User: What is the target, and where does the binder sit?
Target: MSQHTGLFQALSSLPHGPSFRFVDELIELIPGTSATGRWTLKGTEAFLEGHFPGQPLLPGVIMIEALAQLGGVLAQSGRGDKPMKDMRLTAVRQFKILGTIPPGETLTIQARQDAVMPGLVQISGELTTQDGTRLATGSVVLSGEE
Starting binder, a 74-residue minibinder: SDEAERARRVMRRMLEKLQAALKAGEDEIYLRRIVREAVEEVAEEDGDEDVNFDEYAIEADVFLRLLRALLSSQ

The two are predicted to dock like this:
């Protein structure tokens, strides 16, 4: 019943305002296990400037950040009222960029918590288009203070 | 300011290095390495012996903080 209230609070804990939030909607959250998010590329985003002139396309490094943001929400959701402090992205592992999207398209981010250690969590993920075409896959390592 | 311009050059260099590592198919990319290499290259270009690399290298998410600042300066 109150699952979505916790989701909104978790999204508000991200260390940036709306211009850096690359997850519009949290579709599903299984605390500490998996999460699914959605994001629509509008075309007005600042990171599209110069990438590429006349043909804006989503940069691969932004897809890494989107996975890291969803992964952060996922990781904290499994910690109850003892969140990891100063959580940040420290490594990228086996990340493959398989495609990209232009403005107006929506991508789905699927994240799974692979490993948890003191001060560290590995999140694996997959980013796909609305029709299921794979855009990226890989893992991110989020580190912080217990 | 001059500090802001150096920061932009470091961020661009970090972005280029991360993109290159991804294109090369590196299995594990530690962001601390990307930061260190970018800072050292910009410092060499500036002839600056006083660059505080430890400050850049200590913050594991500095790349993303700098990227956010660059992208939001519009």
């Amino acid at each position: 019943m109150s699952q979505h209230t916790g989701l909104f609070q978790a999204l508000s804990s991200l260390p940036h305002g709306p211009s850096f939030r690359f997850v519009d909607e949290l579709i599903e959250l299984i605390p500490g296990t998996s999460a699914t998010g959605r994001w629509t590329l509008k075309g007005t985003e600042a990171f599209l400037e110069g990438h590429f002139p006349g043909q804006p396309l989503l940069p691969g490094v932004i897809m890494i950040e989107a996975l890291a943001q969803l992964g952060g929400v996922l990781a904290q959701s499994g910690r109850g009222d003892k969140p990891m402090k100063d959580m940040r992205l420290t490594a990228v592992r086996q990340f493959k960029i398989l495609g990209t999207i232009p403005p107006g398209e929506t991508l789905t981010i699927q994240a799974r918590q692979d490993a948890v250690m003191p001060g560290l969590v590995q999140i694996s993920g997959e980013l796909t288009t609305q029709d299921g075409t794979r855009l990226a896959t890989g893992s991110v390592v989020l580190s912080g203070e217990e | 300011s001059d500090e802001a311009e150096r920061a932009r050059r470091v961020m661009r260099r970090m972005l280029e290095k991360l993109q290159a590592a991804l294109k090369a198919g590196e299995d594990e990319i530690y962001l601390r390495r990307i930061v260190r290499e970018a800072v050292e290259e910009v410092a060499e270009e500036d002839g600056d012996e006083d660059v505080n690399f430890d400050e850049y290298a200590i913050e594991a998410d500095v790349f993303l903080r700098l990227l956010r600042a660059l992208l939001s300066s519009q």

Reply: The target is FabZ from Verrucomicrobiota, a 3-hydroxyacyl-[acyl-carrier-protein] dehydratase of fatty acid synthesis. Its site combines a strand, R88 to R93, a helical patch around V61, I64 and E65, and nearby residues such as F20. The binder pairs its backbone with the strand and rests its helices alongside. Every structure and outcome here is computed, with nothing measured in a lab.

User: Is predicted binding lower or higher after the binder mutations D27E, E28S, I29F and D61A?

Reply: Lower. Originally, D27 and I29 make backbone hydrogen bonds to target Q94 and V92, while E28 and D61 lie against target R93 and R88. The variant has no reliable placement. Removing acids beside arginines may hurt, but no mutation is isolated.

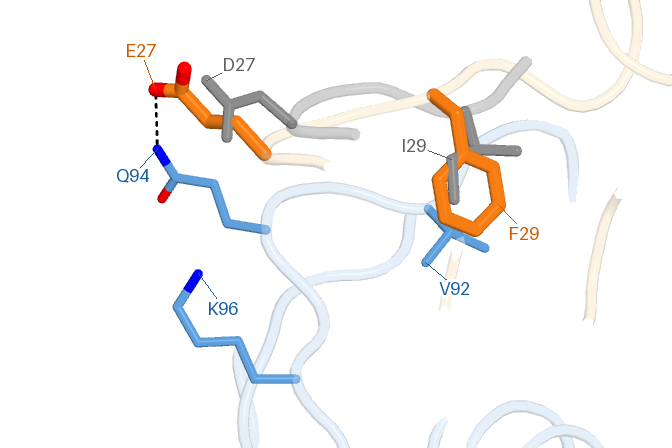
D27E and I29F near target V92, Q94 and K96, with old side chains gray, new ones orange and target residues blue. These views use one predicted model apiece and draw its polar contacts as dashes; a bond that most other predictions lack is treated as absent in the text.

User: Judge the L31F variant: does predicted binding drop?

Reply: No, it climbs, making this the best design so far. Like leucine, F31 contacts target L89 and T90 and bonds to T90 backbone to backbone. The binder shifts, and its L64 leaves target E65. The larger ring plausibly fills this spot better.

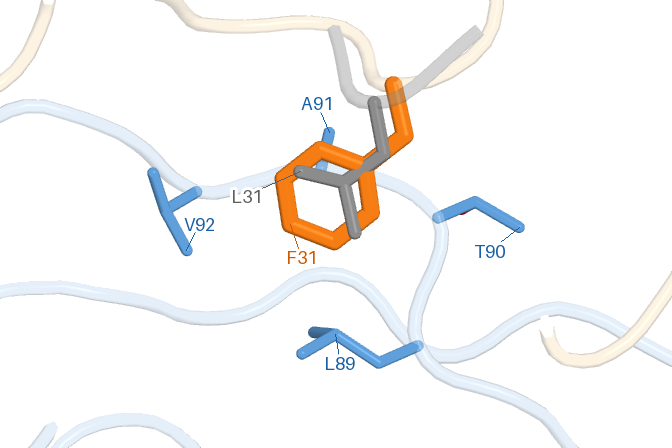
L31F beside target L89, T90, A91 and V92.

User: Is it true that D27P would leave predicted binding unaffected?

Reply: No, it would drop sharply. D27 has a backbone hydrogen bond to target Q94, and with proline the complex becomes uncertain. Proline restricts the backbone, which may not suit the loop in this design.

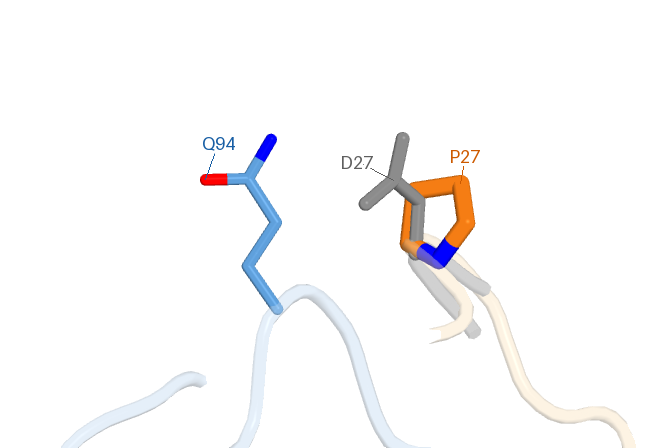
D27P beside target Q94.

User: Can you tell me whether E28L, F31Q, E59A and L67I damage the interface?

Reply: Yes, predicted binding suffers badly, with no dependable pose. Beforehand, E28 meets target R93 and F31 meets L89 and T90, while E59 and L67 graze target R88 and V61. Trading the ring for polar glutamine is one suspect among several.

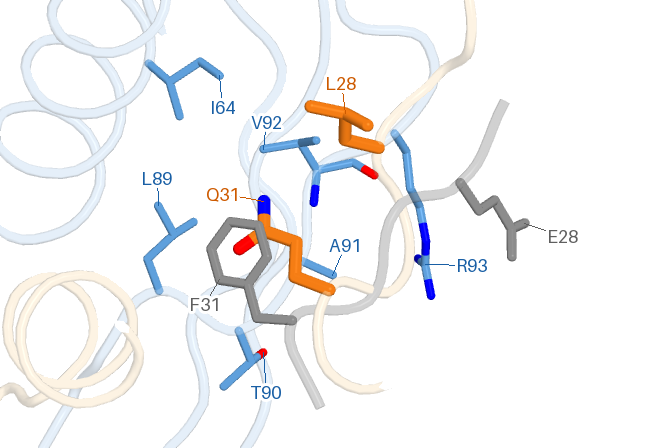
F31Q and E28L, overlaid on the earlier pose, with target I64 and L89 through R93.

User: Would the Y30F variant be preferred over the best design so far?

Reply: No, the existing design is predicted to bind better. Y30 rests against target A91 and hydrogen-bonds to R93. Phenylalanine lacks the hydroxyl, and its placement is uncertain. A wholly nonpolar ring may be a poor fit here.

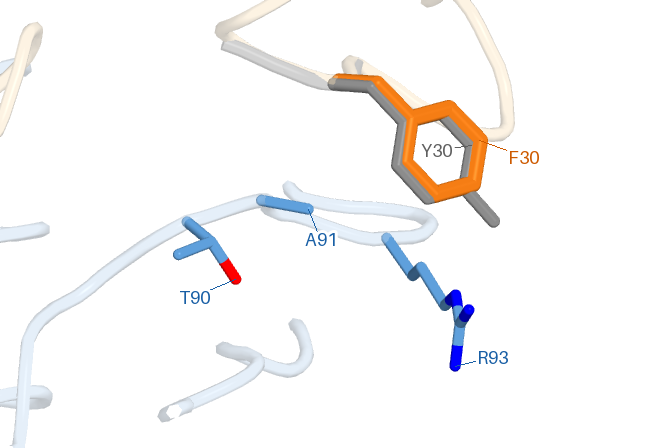
Y30F near target T90, A91 and R93.

User: I'm worried A60G, R68K and L71I might wreck binding. Should I be?

Reply: No, they are predicted to enhance it, and all are kept. I71 reaches target F20 and A46 as well as F47, which leucine already touched. K68 retains arginine's contact with F20, and G60 brushes target R88 where alanine had no stable contact. Broader hydrophobic contact may help, though the credit can't be divided.

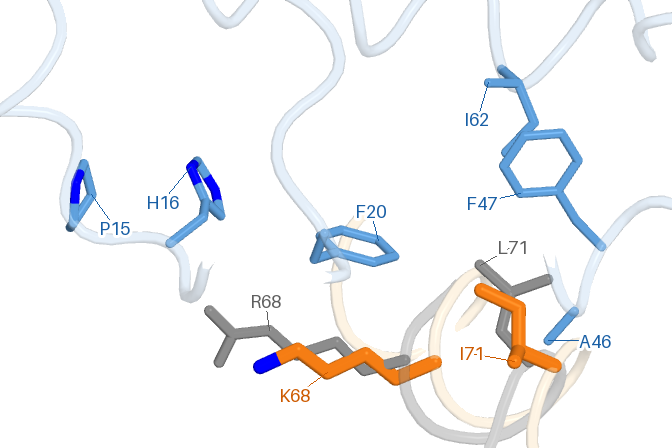
L71I and R68K among target P15, H16, F20, A46, F47 and I62.

User: On this updated design, is predicted binding lower or higher after D27P?

Reply: Much lower. Aspartate again has its backbone bond to target Q94, and the proline variant again cannot be placed reliably. The latest mutations do not make it tolerable.

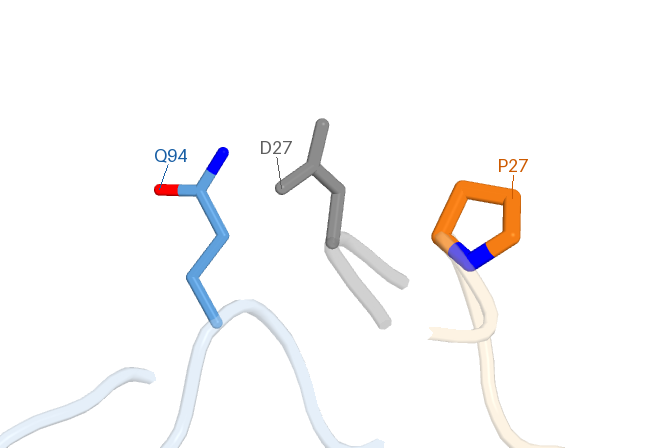
D27P next to target Q94.

User: Judge the S72A variant: does predicted binding drop?

Reply: No, it holds about steady. Neither side chain makes lasting contact with the target, so the hydroxyl probably matters little. S72 stays.

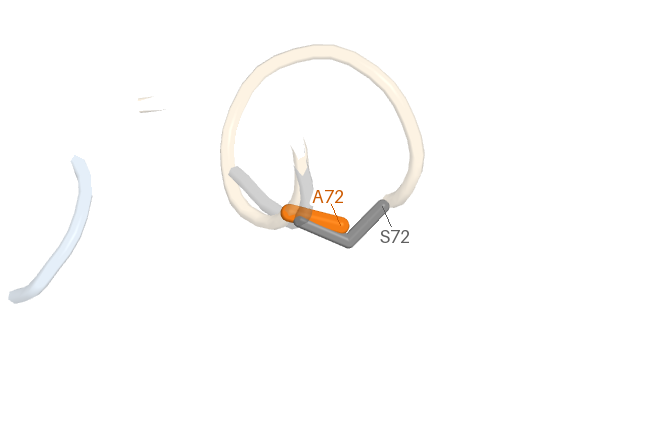
S72A, with no target residue close enough to draw.

User: Is it true that Y30K would leave predicted binding unaffected?

Reply: No, it would rise, and K30 is carried forward. Lysine gives up tyrosine's hydrogen bond to target R93 and only skims T90 and A91, so the contacts don't explain the gain. That bond is evidently dispensable; since phenylalanine fared worse, this position may prefer a polar tip.

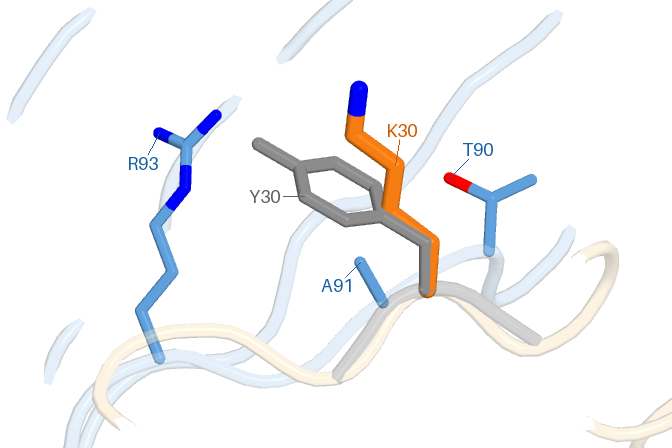
Y30K near target T90, A91 and R93.

User: Does E59T damage the interface?

Reply: Yes, predicted binding suffers. E59 has no persistent target contact, whereas threonine lightly touches target R88, L89 and T90. These added contacts don't account for the decline.

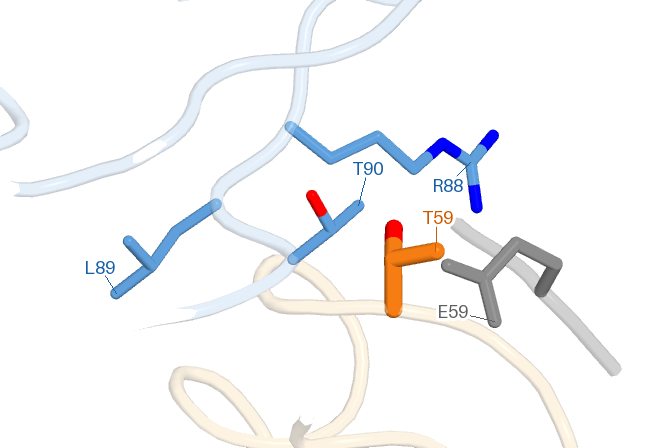
E59T near target R88, L89 and T90, with the old binder overlaid on the new pose.

User: Would a variant with K30R, G60M and Q74F be preferred?

Reply: No, the best design so far is predicted to bind far better. R30 skims the same residues as lysine, and M60 meets target L89 where glycine brushed R88. F74 trades glutamine's hydrogen bond to the backbone of target E49 for faint contact with L14 and P15. The binder shifts and its F63 loses target V61, I64 and E65, a plausible cause of the drop.

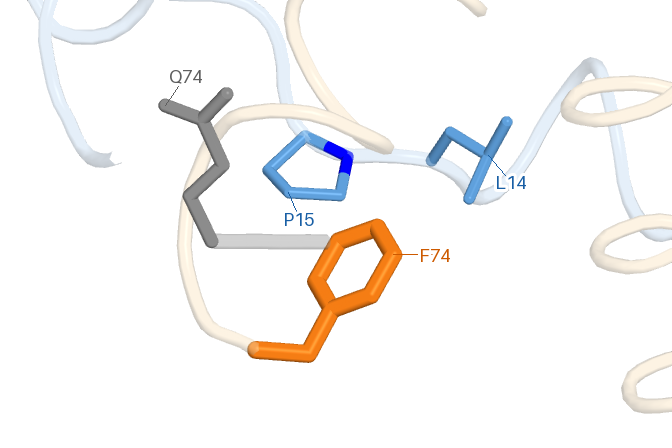
Q74F near target L14 and P15, with the old binder overlaid on the new pose.

User: Should I worry that E28Q and E59Q might wreck binding?

Reply: Yes, binding is predicted to worsen. Q28 still lies against target R93, but a hydrogen bond replaces the salt bridge. Position 59 has no stable contact either way. The lost charge pairing is the likelier cause, though it is not isolated.

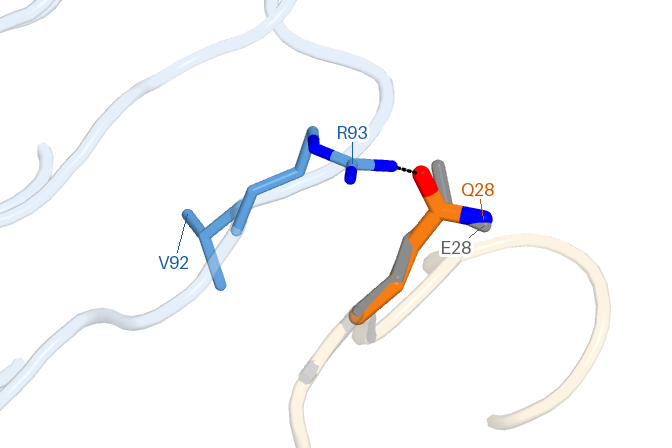
E28Q beside target V92 and R93.

User: Is predicted binding lower or higher after D27P with I58A?

Reply: Higher, and both are kept. P27 preserves the backbone bond to target Q94, which proline can accept through its carbonyl. Neither I58 nor A58 steadily touches the target. Proline's effect seems to depend on context: I58A, the K30 adopted since, or both may accommodate it. The contacts don't say how.

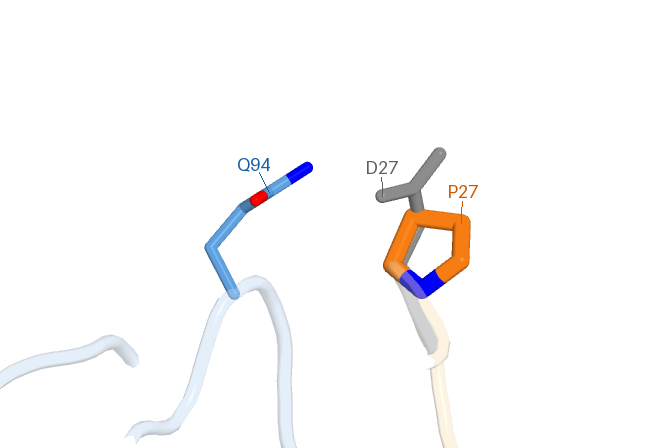
D27P alongside target Q94.

User: Judge the variant with R12Q, D61H and S72A: does predicted binding drop?

Reply: Yes, steeply. H61 grazes target R88 as aspartate did, and positions 12 and 72 remain without stable contacts. The binder shifts and its L67 loses target I62, but the responsible mutation is unclear.

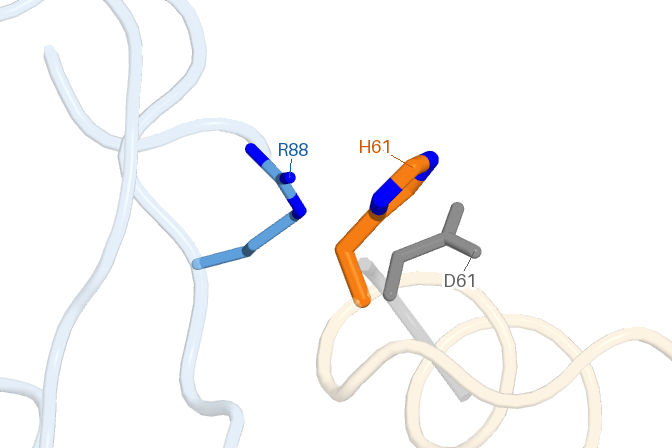
D61H beside target R88.

User: Is it true that R12Q, K23E and D61H would leave predicted binding unaffected?

Reply: No, it would fall sharply, leaving no trustworthy pose. Of the original residues, only D61 touches the target, lightly at R88. This variant and the previous one share both R12Q and D61H, so neither can be singled out.

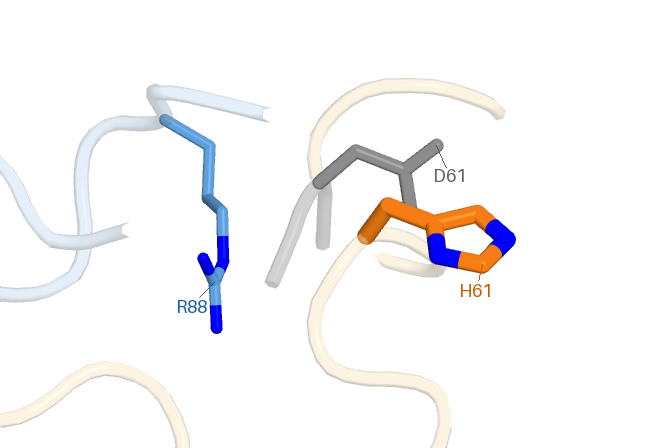
D61H near target R88, overlaid on the earlier pose.

User: Can you tell me whether V35M, E59T, D61H and Q74R damage the interface?

Reply: No, they are predicted to benefit binding, and all are kept. H61 now hydrogen-bonds to target D86 and lies against R88. R74 forms a salt bridge with target E49, where glutamine in the preceding design had no stable contact. T59 brushes R88, and position 35 still has no steady partner. Binder F31 and L64 gain target V92 and P15, while L67 loses I62. The new polar pairings may explain the gain, but E59T and D61H both appeared in poorer variants, so the combination seems to matter.

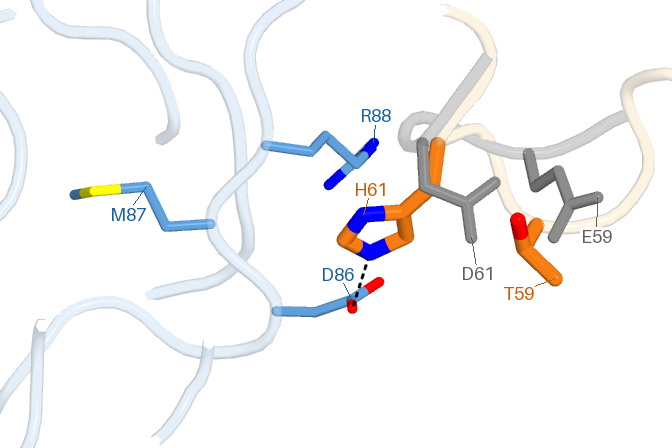
D61H and E59T near target D86, M87 and R88.

User: Would a variant with I29W and K30R be preferred?

Reply: No, the best design so far is predicted to bind far better. I29 rests against target V92 and bonds to its backbone, while K30 skims T90 and A91. The variant's placement is uncertain. Tryptophan may crowd the paired strands, though K30R could contribute.

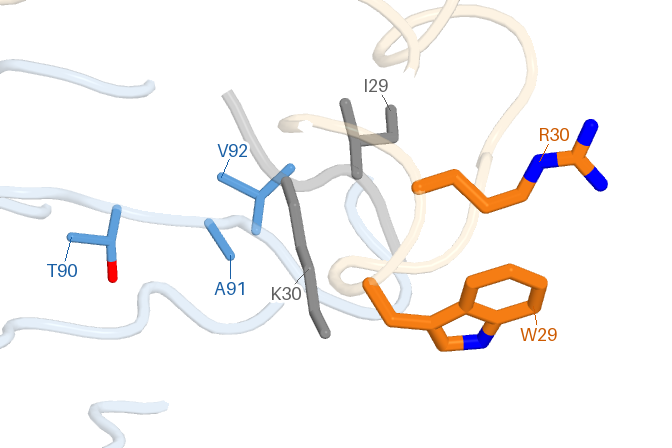
I29W and K30R, overlaid on the earlier pose, with target T90, A91 and V92.

User: I'm worried E28N, F31Y and K68I might wreck binding. Should I be?

Reply: Yes, binding is predicted to worsen greatly, with no reliable pose. Beforehand, E28 pairs with target R93, F31 covers L89 through V92, and K68 meets P15. Losing the acid or adding a hydroxyl among hydrophobic neighbors could each hurt.

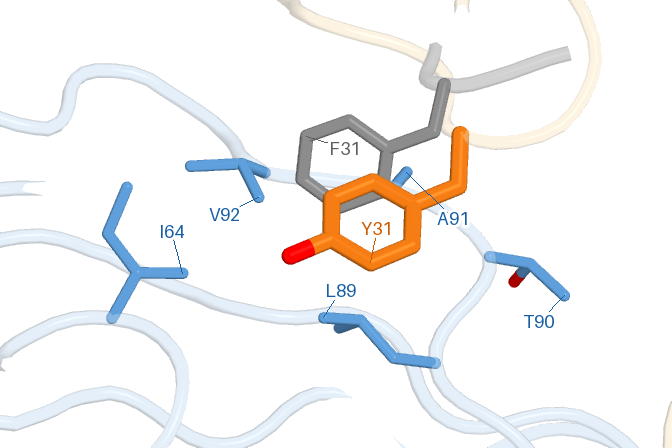
F31Y among target I64, L89, T90, A91 and V92.

User: Which design is best overall, and what does this target want?

Reply: The best is the one completed by V35M, E59T, D61H and Q74R. It is predicted to bind far better than the start, with a confidently modelled interface.
Final binder: SDEAERARRVMRRMLEKLQAALKAGEPEIKFRRIMREAVEEVAEEDGDEDVNFDEYAATGHVFLRLLKALISSR

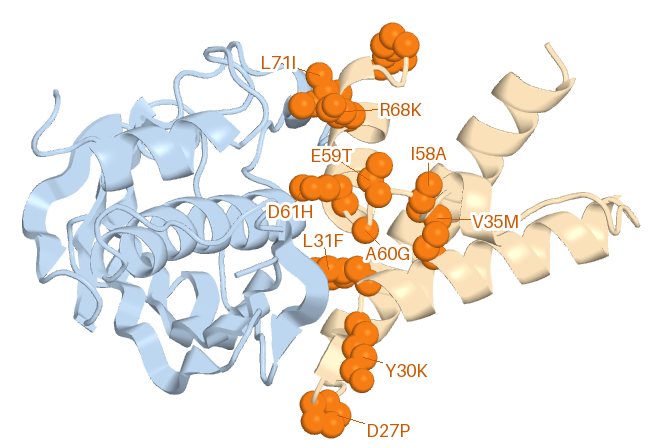
The final complex, with the target pale blue, the binder pale orange and side chains that differ from the start as orange spheres.

The predictions favor backbone pairing from binder positions 27, 29 and 31 to target Q94, V92 and T90. Along that stretch they favor phenylalanine at 31, lysine at 30, isoleucine at 29 and an acid at 28 facing target R93.

Hydrophobic side chains carry much of the rest: binder L18, L22 and F63 cover the target's V61 and I64 patch, while L64, L67 and I71 reach target P15 and F20. At the edges, the favored design pairs H61 with target D86 and R74 with target E49.

The predictions discourage phenylalanine at 30 and, less certainly because other mutations came along, polar groups at 31, large aromatics at 29 and loss of the charge at 28. P27, T59 and H61 are favored only in particular combinations, so they should not be assumed to help alone.